Our starting design is a nanobody, modelled against a bacterial protein with a CdiI immunity domain.

Target sequence: MGLLYPTMRRELFEYLEWLSRAPSPSSEKDQEMVDHVVHFFFDDTGLADDPLRAVGAFLYDRQEAVAVARVVAEIDQILLRYGTERPNRFYLQAPEWAELTRLAGDTYRRLVTSDTALEES

Starting nanobody: EVQLVESGGGLVQAGGSLRLSCAASGSISRILSLGWYRQAPGKQRVVVASIFSEEVILYSNSVKGRFTISRDNAKNTVYLQMNSLKPEDTAVYYCWLRLSLDDNYWGQGTQVTVSS

Co-folded model of the target and the binder:
């Protein structure tokens, strides 16, 4: 069976890929993307509330849900440490953002590998 | 509102153990994240251990394998079991409870002192 919301899986890939790139804190576009990422993970998808609900919807299994939840947890810790009211440039410059970048990249590659493996089976 | 009460801190020799507790009271329906920070003298607060969305437990590298975070949902209590304590673990330990990005609570802190 396919996923209920394959378009949301593609959107997830786009956010993970963006997170995996070295940030440009002076870029207005990158600053705007911070808001989009927070809304996507915390408001639009339910991933912050219950990542297991995404299984069957736009994630294939619990392992994917946990991997994505680790990305969301890292964002949560940055916002917990600094609060949510800083200019978005601040978060892009925070030392903790580098770990988020690395984790997002690893998670992105894991999900791509899952899609590739299912196509070959 | 929510109140957090920490206990279990104290003075202990290196190699020893302590168990911290953080009891939450008040109106609590859903928890985004909860855990423990510590702040050593002259240093910034750092996350020690956390539980995110009941699925993800994170530890700082300095405490992995020695500390265990757990919770009792029926009692709204979070625990930090600290084993193999080192002098570097000396700090004030704070618990936190986060209901949403804008709804956060912190304890008053409990002192942990590890003598050599």
């Amino acid at each position: 069976m396919g996923l209920l919301y394959p378009t949301m899986r593609r959107e997830l890939f786009e956010y993970l890929e963006w997170l995996s790139r070295a940030p440009s804190p002076s870029s207005e576009k990158d600053q705007e993307m911070v808001d989009h990422v927070v809304h996507f993970f915390f408001d639009d998808t339910g991933l912050a509330d219950d990542p297991l609900r995404a299984v069957g919807a736009f994630l294939y299994d619990r392992q994917e849900a946990v991997a994505v939840a680790r990305v969301v947890a890292e964002i949560d810790q940055i916002l917990l440490r600094y609060g949510t009211e800083r200019p978005n440039r601040f978060y892009l410059q925070a030392p903790e953002w580098a770990e988020l970048t690395r984790l997002a990249g690893d998670t992105y590659r894991r999900l791509v590998t899952s899609d590739t493996a299912l196509e070959e089976s | 509102e929510v109140q957090l009460v920490e206990s279990g801190g104290g003075l202990v020799q290196a190699g020893g153990s302590l168990r911290l507790s953080c009891a939450a009271s008040g109106s609590i329906s859903r928890i985004l994240s909860l855990g423990w920070y510590r702040q050593a003298p002259g240093k910034q607060r750092v996350v020690v251990a956390s539980i995110f969305s009941e699925e993800v437990i994170l530890y700082s590298n300095s405490v992995k394998g020695r500390f265990t975070i757990s919770r009792d949902n029926a009692k709204n209590t979070v625990y930090l079991q600290m084993n193999s304590l080192k002098p570097e673990d000396t700090a004030v330990y704070y618990c936190w409870l986060r209901l949403s990005l804008d709804d956060n609570y912190w304890g008053q802190g409990t002192q942990v002192t590890v003598s050599s």

We number residues sequentially along each chain, without an antibody scheme. Every structure and outcome here is a prediction, and experiments might show different effects on binding.

The nanobody sits on a mostly helical surface. Its CDR2 covers the target's stretch from Ala69 to Gln77, while its CDR3 and framework gather around the target's Leu80. Salt bridges join binder Arg30, Glu55 and Arg98 to target Asp49, Arg62 and Asp76, respectively. Each mutant is compared with the parent sequence, meaning the best design up to that point.

## L32T and F52Y

We begin with L32T in CDR1 and F52Y in CDR2, and predicted binding is much weaker. The original leucine and phenylalanine both rest against the target's Ala48 and Asp76, so the swaps add polar groups to one shared patch. The mutant cannot be placed reliably, leaving its contacts unknown.

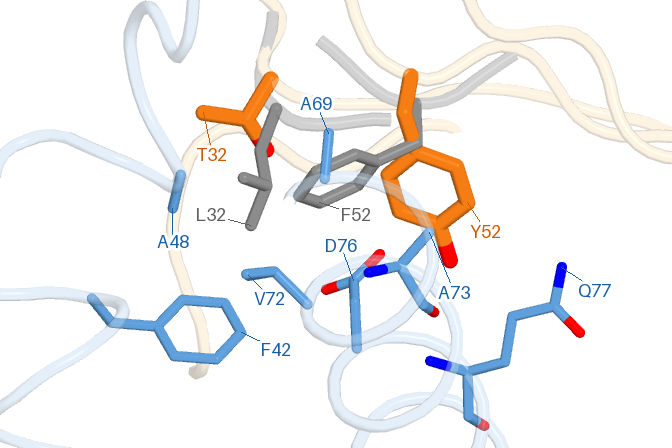
L32T and F52Y, laid onto the earlier pose near target Phe42, Ala48 and Asp76, with old side chains gray, new ones orange and target residues blue. Throughout, dashed lines are the polar contacts of just the one model drawn; the description keeps to bonds found in a majority of the models.

## F52Y

With F52Y alone, computed binding goes down, though less steeply, suggesting that Thr32 added to the previous loss. The tyrosine gains a hydrogen bond to target Asp76 but leaves Ala48 and Val72. Next door, binder Ser53 loses its hydrogen bonds to the target's backbone. In these surroundings, the new bond may cost more than it brings.

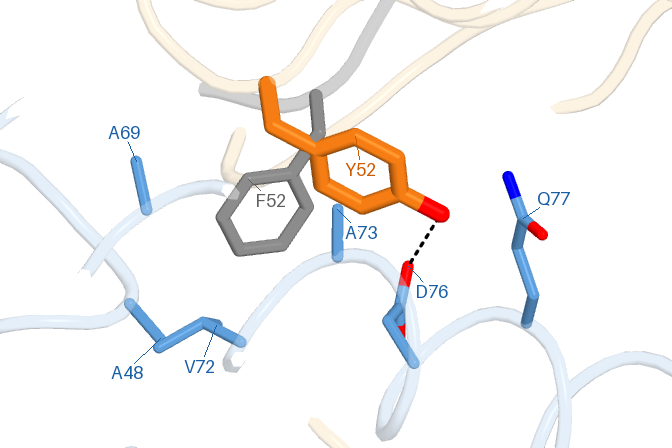
F52Y beside target Ala48, Val72, Ala73 and Asp76.

## S53F

S53F, also in CDR2, makes predicted binding weaker. Serine bonds to the backbone of target Ala48 and Asp49; phenylalanine instead lies against Ala48, Pro51, Ala69 and Val72. Those are suitable nonpolar partners, but here they apparently fail to repay the lost hydrogen bonds.

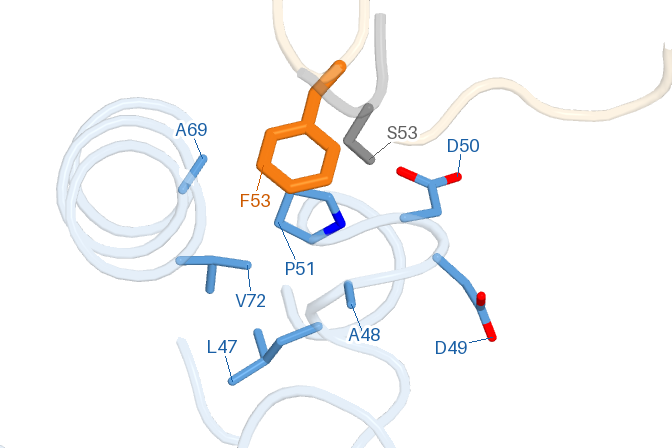
S53F among target Ala48, Asp49, Pro51, Ala69 and Val72.

## L32A and L58K

Pair L32A with L58K in CDR2, and computed binding goes down sharply, with no trustworthy pose. Alanine shortens a side chain that reached target Phe42, while lysine puts a charge where leucine met target Ala73. Either could be responsible.

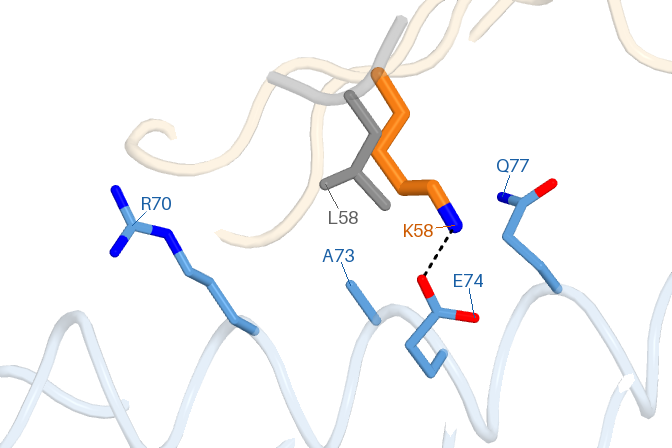
L58K near target Arg70, Ala73, Glu74 and Gln77.

## V56I

V56I leaves predicted binding essentially unchanged. The longer CDR2 side chain keeps target Ala69 and Arg70 and reaches Val66, while binder Ser50 loses its hydrogen bond to target Gln77. Gains and losses may cancel, and we keep the parent sequence.

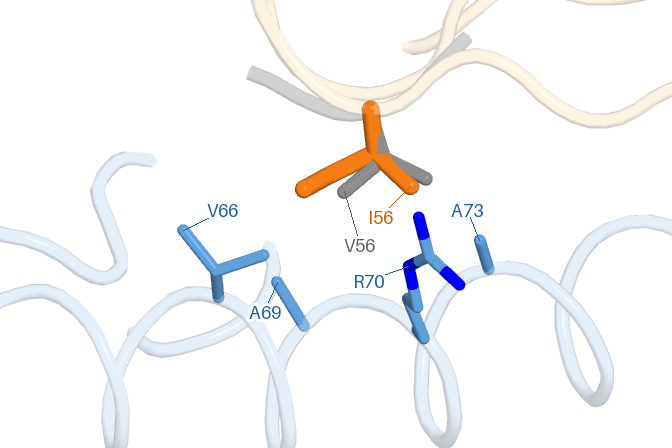
V56I beside target Val66, Ala69 and Arg70.

## V56I and L58I

Combining V56I with L58I also holds computed binding about level. Binder Ile56 now rests only on target Ala69, and Ile58 merely grazes Ala73, which leucine pressed against. This part of CDR2 seems to tolerate modest changes in nonpolar shape. Neither swap is kept.

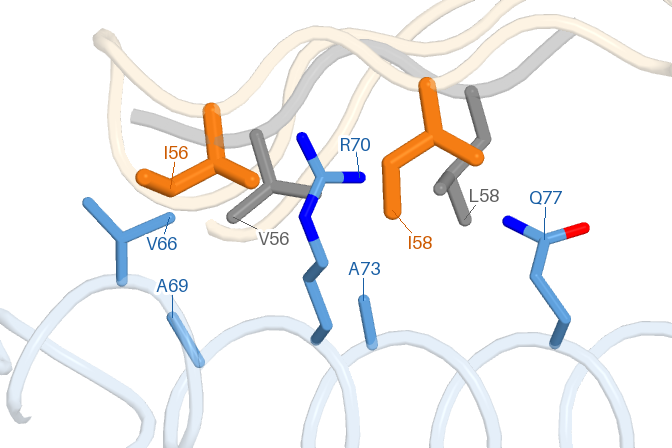
V56I and L58I facing target Ala69, Arg70 and Ala73.

## S53F and W96L

Now S53F comes with W96L in CDR3, and predicted binding is stronger. Binder Phe53 again trades backbone hydrogen bonds for the patch around target Pro51. Leu96 touches target Leu80, as tryptophan did, and binder Tyr37 gains a hydrogen bond to target Gln77.

Since S53F alone was a loss, W96L makes the difference in this setting, perhaps because a smaller side chain lets the nanobody settle differently. Both swaps enter the parent sequence.

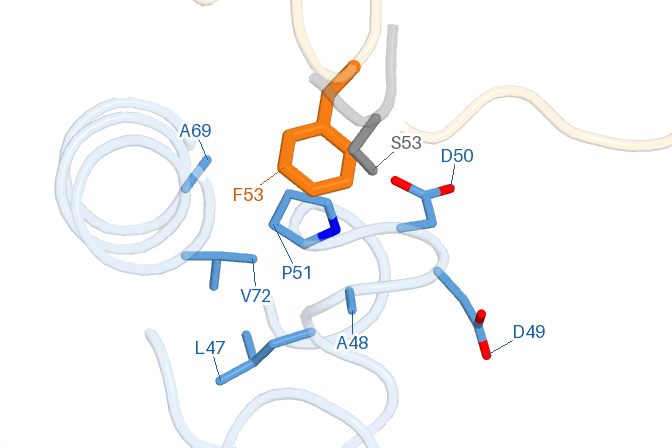
S53F near target Ala48, Pro51, Ala69 and Val72.

## L32V and F52R

With L32V and F52R, computed binding goes down a long way, and the pose becomes uncertain. Binder Leu32 now only brushes the target, whereas Phe52 lies on target Ala73, Asp76 and Gln77. Replacing that ring with a flexible, charged chain is a plausible cause, but we cannot separate the swaps.

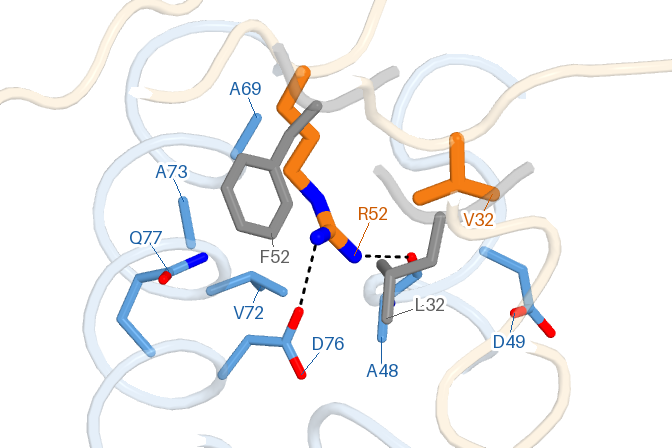
L32V and F52R near target Ala48, Ala73, Asp76 and Gln77.

## F53L

For F53L, predicted binding is far weaker. Leucine keeps target Ala48, Pro51 and Ala69 and picks up Asp49, but no longer reaches Val72. Being nonpolar is apparently not enough; the broad, flat ring probably fills this patch better.

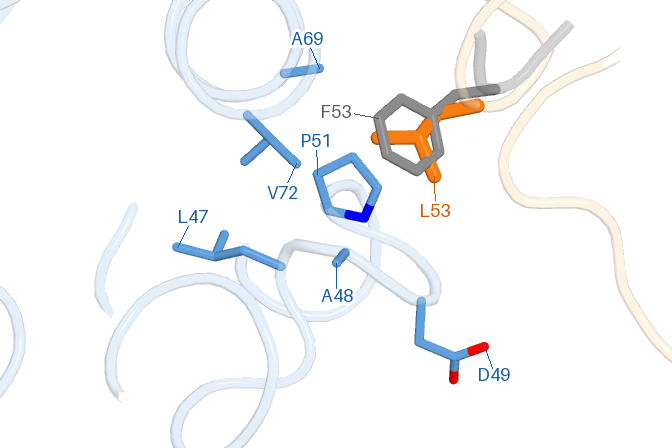
F53L among target Ala48, Asp49, Pro51, Ala69 and Val72.

## F53Y

F53Y sends computed binding down too, though by less. Tyrosine retains a ring and forms a hydrogen bond to the backbone of target Ala48, yet it also loses Val72. Accommodating the hydroxyl may pull the ring away from its best fit.

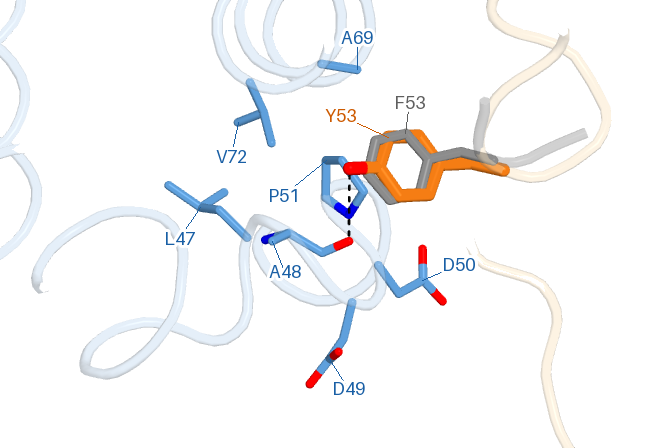
F53Y beside target Ala48, Pro51, Ala69 and Val72.

## F52L and I57L

When F52L joins I57L in CDR2, predicted binding is much weaker, and no dependable pose emerges. Binder Ile57 hardly reaches target Arg70, while Phe52 spans target Ala73, Asp76 and Gln77. Losing the ring looks the likelier cause, although neither swap is tested alone.

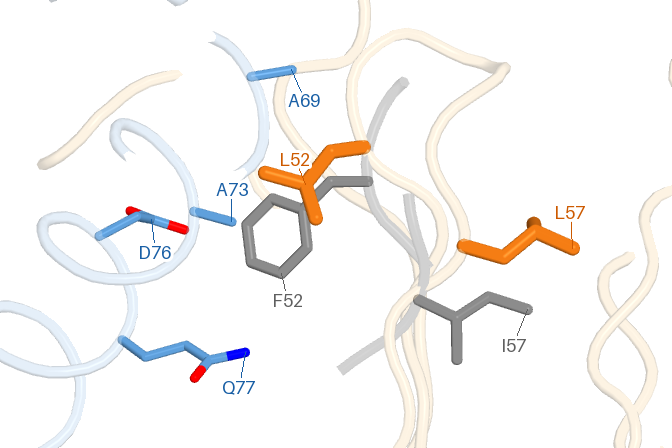
F52L and I57L near target Ala69, Ala73, Asp76 and Gln77.

## R98H

After R98H in CDR3, computed binding goes down. Histidine still touches target Leu80, but the salt bridge to target Asp76 becomes a hydrogen bond. A shorter, mostly neutral side chain is probably a poorer partner for that carboxylate.

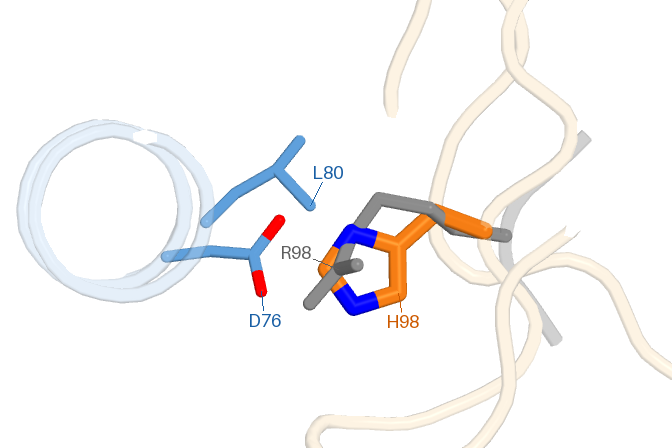
R98H beside target Asp76 and Leu80.

## F52Y with Phe53 and Leu96 in place

We return to F52Y, and this time predicted binding is much stronger. The ring keeps its contacts with target Ala73, Asp76 and Gln77 and adds hydrogen bonds to the latter two. Binder Phe53 shifts from target Ala48 and Val72 toward Leu52 and Val66.

Why the reversal? Earlier, this swap cost binder Ser53 its hydrogen bonds. Now those are already gone, and tyrosine seems to add polar contacts without giving up its own packing. Tyr52 joins the parent sequence.

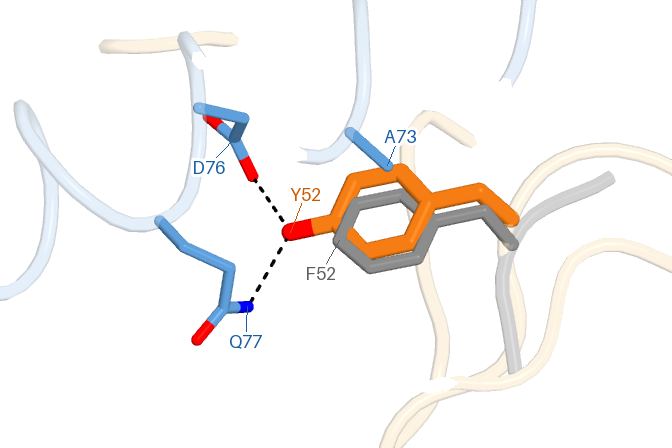
F52Y against target Ala73, Asp76 and Gln77.

## L96N

L96N makes no appreciable difference to computed binding. The polar asparagine only skims target Leu80, so leucine's close contact there seems dispensable. The parent sequence keeps Leu96.

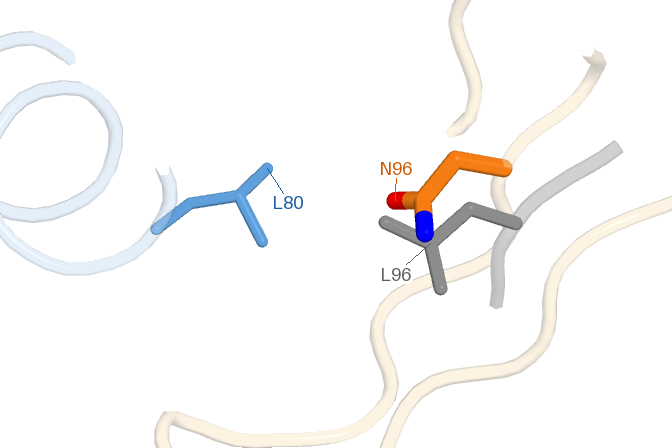
L96N next to target Leu80.

## L96W

Restore tryptophan with L96W, and computed binding goes down steeply. It touches target Leu80 just as leucine does, but binder Tyr37 loses that residue, and binder Leu32 loses target Phe42 and Asp76. Since both leucine and asparagine fit, bulk is the likely problem.

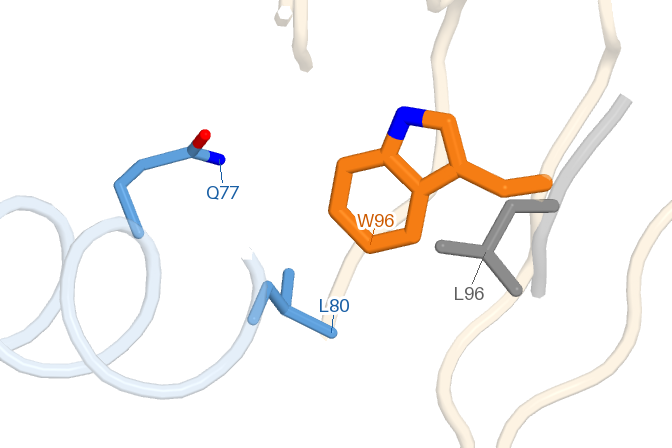
L96W near target Gln77 and Leu80.

## L32M

With L32M, predicted binding is stronger, and the swap is kept. Methionine holds on to target Asp76 but gives up leucine's contacts with Phe42 and Ala48. Meanwhile, binder Phe53 moves back to target Ala48 and Val72. A flexible chain may ease the fit, though the contacts do not clearly explain the gain.

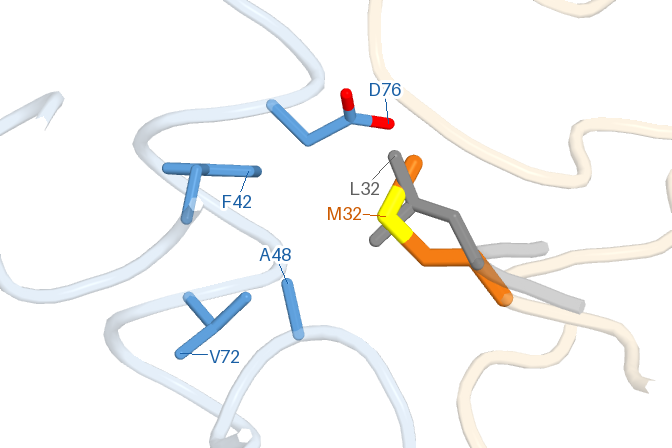
L32M near target Phe42, Ala48, Val72 and Asp76.

## What this target wants

The best design carries L32M, F52Y, S53F and W96L. Its predicted binding is far stronger than the starting design's, and its interface is modelled with confidence.

Final sequence: EVQLVESGGGLVQAGGSLRLSCAASGSISRIMSLGWYRQAPGKQRVVVASIYFEEVILYSNSVKGRFTISRDNAKNTVYLQMNSLKPEDTAVYYCLLRLSLDDNYWGQGTQVTVSS

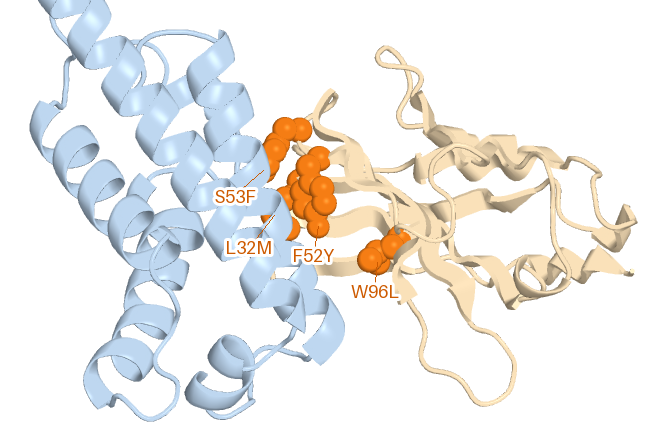
The final complex, with the target pale blue, the binder pale orange and side chains that differ from the start as orange spheres.

The predictions favor neighboring aromatic residues in CDR2: Phe53 on the target's Ala48, Pro51, Ala69 and Val72, and Tyr52 bonding to its Asp76 and Gln77. They depend on context, since each is a loss when introduced alone into the starting design. Alongside them, binder position 96 does best with something smaller than tryptophan.

The predictions also favor arginine at binder position 98, paired with target Asp76, and methionine at 32. Binder positions 56 and 58 tolerate isoleucine. The final interface retains the salt bridges from binder Arg30 and Glu55, and binder Leu101 against target Phe42 and Leu79, though no swap tests these.

On this evidence, avoid leucine or tyrosine in place of Phe53, histidine at 98, and tryptophan at 96 once the aromatic pair is present. Be wary, too, of shortening position 32 or removing the ring at 52: every such mutant has much weaker predicted binding, although each carries a second swap.